The target is acyl carrier protein from Rhizosoleniaceae: MSLILQEVQEILSYQFSLKKTEIQPETKFELELGADSRDLLELMAAFEITFDIEIEYEDVVHIITVQDAIDYIEKKKIARDDLYKNLG

The starting antibody Fv, numbered sequentially along each chain (H: marks heavy, L: light, and target residues take no prefix), is: VH: QVQLVQSGAEVKKPGASVKLSCKASGFRFGMSIISWVRQAPGQGLEWMGEIVILFDTKNYAQKFQGRVTITADTSTSTAYMELSSLRSEDTAVYYCARILQYVEDGGGLYPTGAFDSWGQGTLVTVSS VL: DIQMTQSPSSLSASVGDKVTITCHASQGISNRLAWYQQKPGKAPKPLIYAASILESGVPSRFSGGGSGADYTLTISSLQPEDFATYYCQQAYGTSTTFGQGTKVEIK

Co-folded model of the target and the binder:
């Protein structure tokens, strides 16, 4: 289980009052957790803070499952780390 | 710094409408939730509704459903609230406020739904 | 809507007193509760988020507690600048509601 998955499970477990075992990579935020627009925006904010990344507005529509979030976070962390190398 | 700067005071007659503005700066407006809260003279705080700007989702208090319209313009970082069919009991100070989505404490993140930044308020007076 | 009932509606206290304000929700709200201070002619100022977490710059004499449907704001040693009206706010649902307020006055 990746460290990113563990952190995402922690955030979701608290926000939706769920056990971590109820949260799997294939879990859908809207259809399975009942996330509304406020919930989704709050999740994006929590991910930005937790992983020190910036989520682009146009990318949010593609983050449907827990695995989508993990993949996106990993991509943004790699891009952030590459930017830091180039700055110095 | 986070700022919310509201439009100036309004005087209206019963039956008219009012549209207030709230210009934001110092944060990512498109990733925010803006609420409108009013306070009649000598009274408490009353939530009117909100806009989840990224999704253009509006949630209104039941009392105001049908009379309130909340919108946002991301190009100017400005939220708006329009209240129609004004009555004397709509005389109040109207605030816009930003939701703080999470607060950090002891390494944990906790959702708040609370208002960390408030505009200065706009007095709307409805009199015949 | 979730109704929020504050007690007391007002109180008189002296500098140095311990002050406790309570807020009762008509259902459980999972610690999604905030406290605000408001002085006349000013916008409300946030004090406490998530029932117990202080806003940056708020003095440590302020504390929040409670769970479920019942919450408290405590001022351990009242100062002259603390005479104000205090509001609780629930943020559990898509609709938010405030308590009616508690006015803290100098005795």
């Amino acid at each position: 289980m990746s460290l990113i998955l563990q952190e995402v499970q922690e955030i979701l477990s608290y926000q939706f009052s769920l056990k971590k075992t109820e949260i799997q990579p294939e879990t859908k935020f809207e259809l399975e957790l009942g996330a509304d627009s406020r919930d989704l925006l709050e999740l994006m904010a929590a991910f930005e803070i937790t992983f020190d990344i910036e989520i682009e507005y146009e990318d949010v529509v593609h983050i449907i499952t827990v695995q989508d979030a993990i993949d996106y976070i990993e991509k943004k962390k790699i891009a952030r780390d590459d930017l830091y190398k180039n700055l110095g | 710094q986070v700022q919310l700067v509201q439009s100036g005071a309004e005087v209206k007659k019963p039956g008219a409408s009012v549209k207030l503005s709230c210009k934001a700066s110092g944060f990512r407006f498109g990733m925010s939730i803006i609420s409108w809260v009013r306070q009649a003279p000598g009274q408490g705080l009353e939530w009117m509704g909100e806009i989840v700007i990224l999704f253009d989702t509006k949630n209104y208090a039941q009392k105001f459903q049908g009379r309130v319209t909340i919108t946002a313009d991301t190009s100017t970082s400005t939220a708006y609230m329009e209240l129609s069919s004004l009555r004397s009991e709509d005389t109040a100070v109207y605030y816009c406020a930003r939701i703080l989505q999470y607060v950090e404490d002891g390494g944990g993140l906790y959702p708040t739904g609370a208002f960390d930044s408030w505009g200065q308020g706009t007095l709307v007076t409805v009199s015949s | 809507d979730i109704q929020m009932t504050q007690s007391p509606s007002s109180l008189s206290a002296s500098v140095g007193d311990k002050v406790t304000i309570t807020c009762h929700a008509s259902q459980g709200i999972s610690n999604r509760l905030a406290w605000y201070q408001q002085k006349p002619g000013k916008a409300p100022k946030p004090l406490i988020y998530a029932a117990s977490i202080l806003e940056s710059g708020v003095p440590s004499r302020f504390s929040g507690g409670g769970s479920g449907a019942d919450y408290t704001l405590t001022i351990s040693s009242l100062q002259p600048e603390d005479f104000a009206t205090y509001y609780c706010q629930q943020a559990y649902g898509t609709s938010t509601t405030f308590g009616q307020g508690t006015k803290v006055e100098i005795k």

All structures and outcomes here are computed by a model, so they are plausible but have not been measured.

What happens if H:L109, which rests against the target's A46 and I49, grows through the mutation H:L109→W? Predicted affinity stays about the same, and the starting design remains the current lead. Tryptophan keeps I49 but gives up A46, so extra bulk seems to buy nothing here.

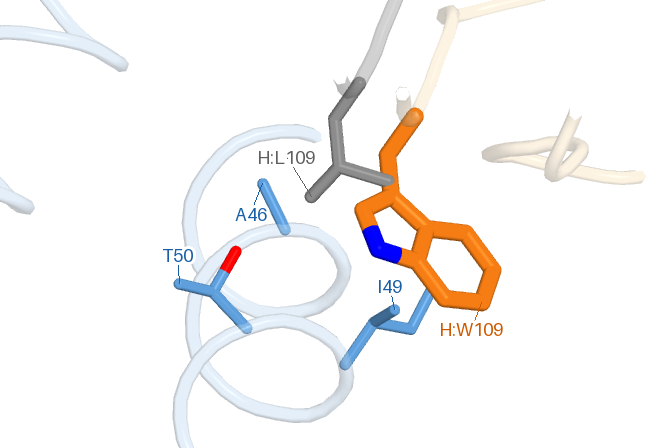
H:L109→W beside target A46, I49 and T50, with the old side chain gray, the new one orange and the target residues blue. Dashes in these pictures mark polar contacts in a single prediction; the text counts only contacts that most of the models share.

What about H:L54→Q, H:F55→T, H:L109→F and H:G113→D together? H:L54 lies against L41, Y57 and V60, H:F55 against S37, L40 and V60, and H:L109 against A46 and I49, while H:G113 grazes R38. This variant is predicted to bind far worse. The model cannot place it reliably, leaving no contacts to inspect. Putting polar groups against a largely hydrophobic patch is a plausible cause, though no mutation is isolated.

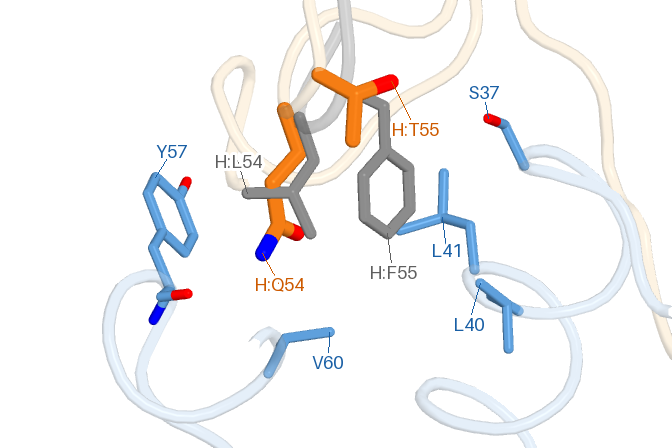
H:F55→T and H:L54→Q laid onto the earlier design's pose, with target S37, L40, L41, Y57 and V60.

How does the current lead respond to H:M31→V, H:S32→N, H:I99→V and H:Y102→N? H:M31 contacts L41 and Y57, H:S32 brushes L41, and H:I99 brushes R38. H:Y102 hydrogen-bonds to Q15 and leans on E42 and A46. The modelled interaction is about as strong as before, and the set is not kept. H:V31 retains Y57, H:N32 still brushes L41, H:V99 has no lasting contact, and H:N102 bonds to the backbone of E42, perhaps offsetting the lost packing.

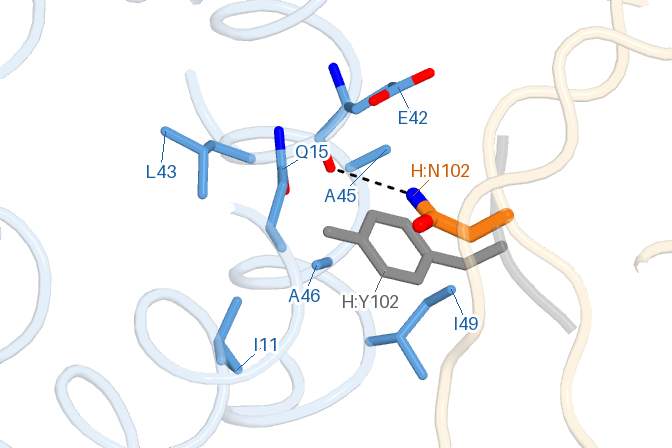
H:Y102→N among target I11, Q15, E42, L43, A45, A46 and I49.

What would you expect from H:V52→W, H:Q101→T and H:L109→Y? H:V52 sits against S37 and L41, H:Q101 against E42 and A45, and H:L109 against A46 and I49. Predicted affinity decreases sharply, and no dependable pose emerges. Since H:109 has already tolerated a large aromatic, crowding by tryptophan at H:52 is a reasonable suspect, but the other mutations may contribute.

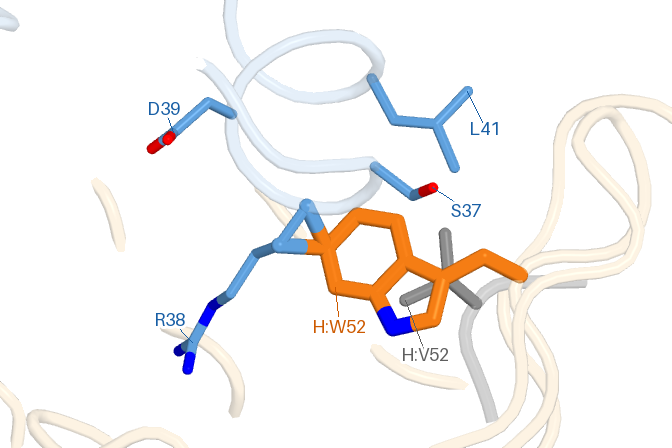
H:V52→W with target S37, R38, D39 and L41.

Does a charge matter where leucine meets A46 and I49, as in H:L109→K? The variant is predicted to bind about equally well, so leucine stays. Lysine lies along I49 and T50, where its long hydrocarbon stem can probably stand in for leucine.

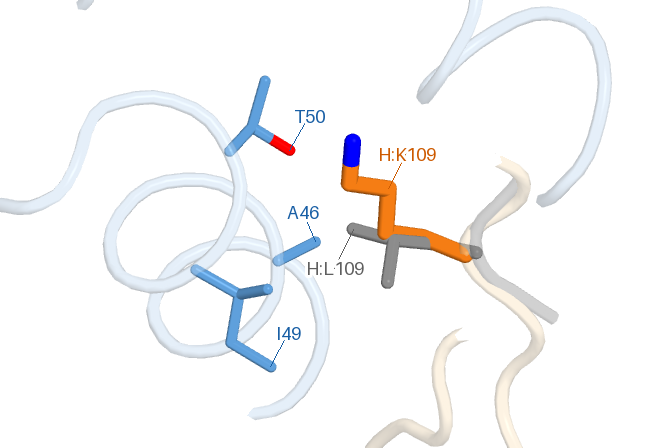
H:L109→K near target A46, I49 and T50.

What does H:Y110→I do, given that the tyrosine rests on the target's Y14? Predicted affinity hardly moves, and the current lead stands. Isoleucine makes no persistent target contact, while H:Y102 picks up A45. The contact between the two tyrosines appears dispensable.

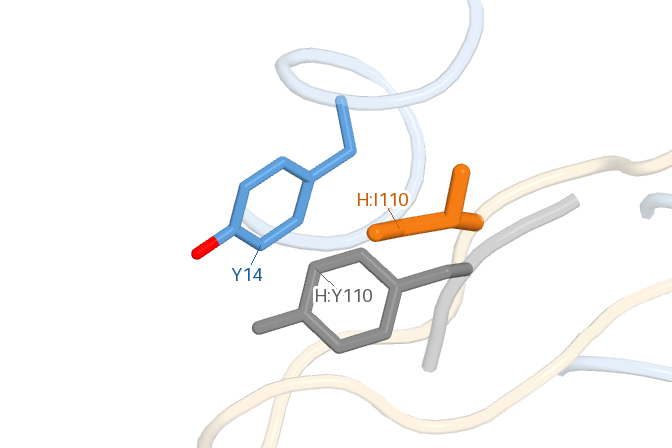
H:Y110→I beside target Y14.

Where does a step combining H:G30→S, H:Q101→N, H:D105→V and H:P111→V take us? The backbone of H:G30 hydrogen-bonds to Y57, H:Q101 touches E42 and A45, H:D105 has no regular partner on the target, and H:P111 touches Y14. The modelled interaction is essentially unchanged in strength, and nothing is carried forward. H:S30 now rests on Y57, H:N101 keeps only E42, H:V105 stays unengaged, and H:V111 adds a backbone hydrogen bond to its Y14 contact. Small gains and losses may cancel.

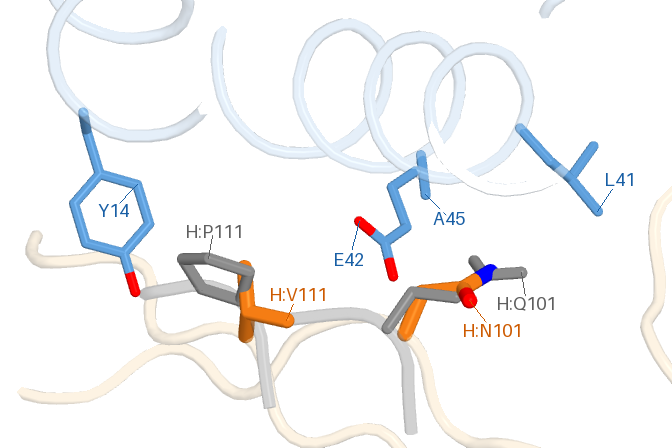
H:Q101→N and H:P111→V with target Y14, L41, E42 and A45.

And if H:G30→S comes instead with H:L54→D and H:L109→Q? The glycine bonds to Y57, H:L54 covers L41, Y57 and V60, and H:L109 covers A46 and I49. The modelled interaction gets much weaker. H:S30 loses hold of the target and H:Q109 keeps only I49. H:D54 touches Y57 and forms a backbone hydrogen bond with it, but abandons L41 and V60. Because the other two positions have tolerated changes, the likeliest cause is aspartate, whose charge is costly to bury against hydrophobic residues.

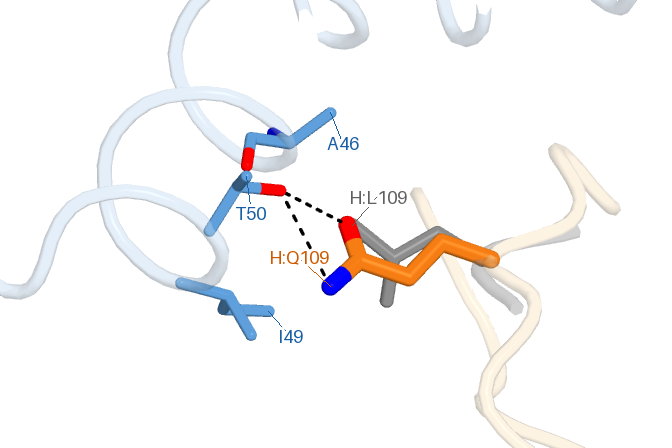
H:L109→Q near target A46, I49 and T50.

What follows from H:G30→I alone, replacing the glycine whose backbone bonds to Y57? This design is predicted to bind better and becomes the current lead. Isoleucine trades the hydrogen bond for packing against Y57. Covering that aromatic side chain with a nonpolar one probably supplies the gain, even though H:F55 lets go of V60.

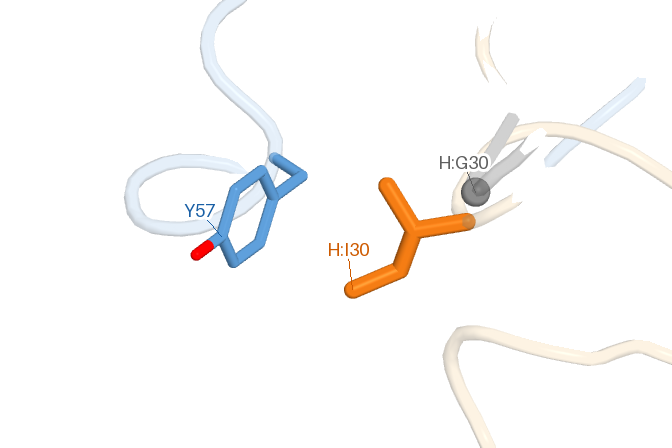
H:G30→I beside target Y57.

How do H:V52→I, H:Q101→V, H:Y102→R and H:G113→S fare on that background? H:V52 meets S37, R38 and L41, and H:Q101 meets E42 and A45. H:Y102 bonds to Q15 and touches E42 and A46, while H:G113 just reaches R38. Predicted affinity increases, and all four mutations join the current lead. H:I52 keeps the same partners, H:V101 adds A46, H:R102 only skims I49, and H:S113 hydrogen-bonds to E42. Meanwhile H:V103 takes over A46 and I49 from H:L109. Nonpolar packing on the helix's alanines and the new hydrogen bond could both help, but their shares cannot be separated.

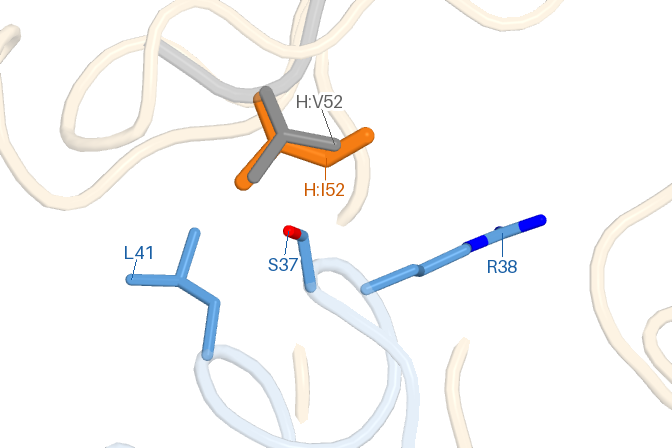
H:V52→I with target S37, R38 and L41.

What comes of L:I29→R, at a light-chain position with no sustained target contact? Predicted affinity is about level, so isoleucine remains. The arginine merely grazes Q15. Nearby, L:R32 gains a salt bridge to D39 but also approaches the positively charged R38, so attraction and repulsion may balance.

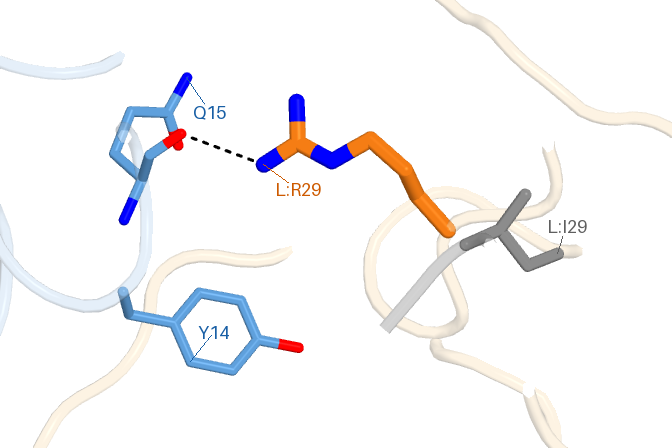
L:I29→R near target Y14 and Q15.

What is the effect of H:M31→L, H:G108→P, H:Y110→F and L:T94→H? H:M31 lies on L41 and Y57, H:G108 brushes E10, H:Y110 touches Y14, and the backbone of L:T94 bonds to R38. The combination is predicted to bind much worse. H:L31 keeps only Y57, H:P108 and H:F110 both contact Y14, and L:H94 touches and hydrogen-bonds to D36 in place of R38. Losing the R38 bond or stiffening the heavy-chain loop might matter, but the contacts do not clearly explain so large a drop.

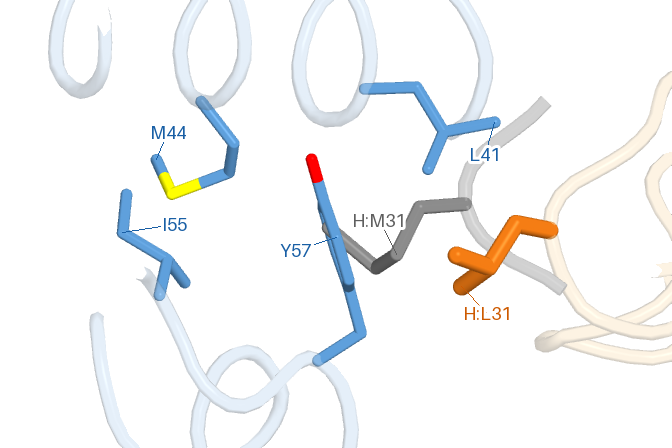
H:M31→L with target L41, M44, I55 and Y57.

What if H:P111→T replaces the proline that now rests on I11 and Y14? The strength of the modelled interaction is little changed, and the current lead is retained. The pose does shift: threonine forms a backbone hydrogen bond with E42, and H:M31 leaves Y57 for M44, A45 and E48. Removing proline may let the loop adopt a different but comparable fit.

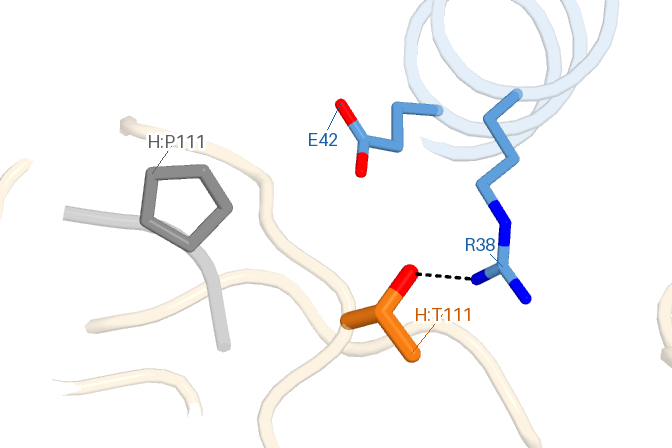
H:P111→T with target R38 and E42, the old binder laid onto the new pose.

How does H:P111→T behave alongside H:L109→P and L:L33→S? H:P111 touches I11 and Y14, H:L109 now lies against E7 and E10 with a backbone bond to the latter, and L:L33 has no stable target contact. The modelled interaction gets stronger, making this the current lead. The pose shifts here too. H:P109 only brushes Y14 and Q15, H:T111 brushes E42, and L:S33 remains unengaged. However, H:R28 gains a salt bridge with E54, and H:M31 moves from Y57 onto M44 and A45. The benefit therefore looks indirect, perhaps through reshaped loops, and the previous step suggests that threonine alone is not enough.

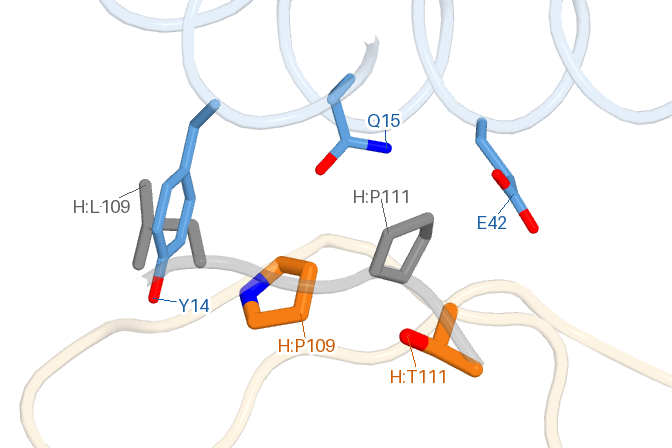
H:L109→P and H:P111→T with target Y14, Q15 and E42, the old binder laid onto the new pose.

What happens when L:G93→Q adds a side chain where glycine only skims R38? Predicted affinity holds roughly steady, and glycine is kept. Glutamine finds no lasting partner on the target, and the heavy chain's gains and losses around L41 and A45 seem to even out.

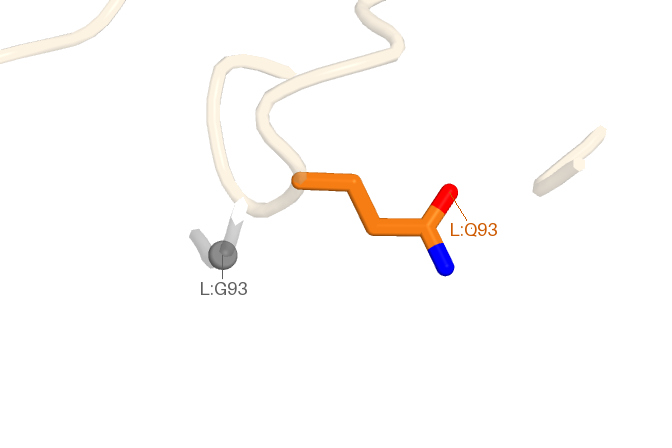
L:G93→Q, with no target residue close enough to be drawn.

The best design overall carries H:G30→I, H:V52→I, H:Q101→V, H:Y102→R, H:L109→P, H:P111→T, H:G113→S and L:L33→S. It is predicted to bind far better than the starting antibody, and its interface is modelled with confidence.

Its sequence is: VH: QVQLVQSGAEVKKPGASVKLSCKASGFRFIMSIISWVRQAPGQGLEWMGEIIILFDTKNYAQKFQGRVTITADTSTSTAYMELSSLRSEDTAVYYCARILVRVEDGGGPYTTSAFDSWGQGTLVTVSS VL: DIQMTQSPSSLSASVGDKVTITCHASQGISNRSAWYQQKPGKAPKPLIYAASILESGVPSRFSGGGSGADYTLTISSLQPEDFATYYCQQAYGTSTTFGQGTKVEIK

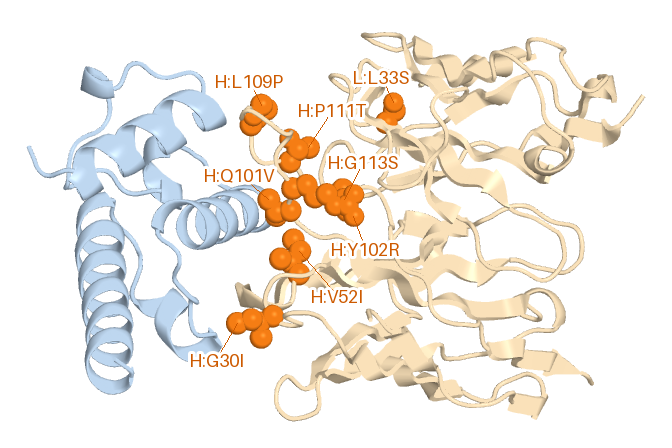
The whole final complex, with the target pale blue, the binder pale orange and the side chains that differ from the start as orange spheres.

What, then, does this target want from a binder? The predictions favor hydrophobic cover for the patch formed by L40, L41, M44, Y57 and V60. H:L54 and H:F55 supply much of it, supported by H:I33, H:M31 and a medium-sized branched residue at H:52. Isoleucine at H:30, against Y57, is the only gain traced to a single mutation. Along the helix bearing E42 and A45, a compact nonpolar residue such as H:V101 appears to fit, with H:Y110 covering A46 and I49.

Around that core, the predictions favor complementary charges and hydrogen bonds. H:R28 pairs with E48 and E54, L:R32 pairs with E42, and the hydroxyls of H:T57 and H:T112 bond to S37 and R38, respectively. Positions H:109 to H:111 accept varied side chains and may matter most through the shape they give their loop.

The predictions argue against polar or charged replacements at H:54 and H:55, and against a very bulky residue at H:52, although each of those warnings comes from mutations made in combination.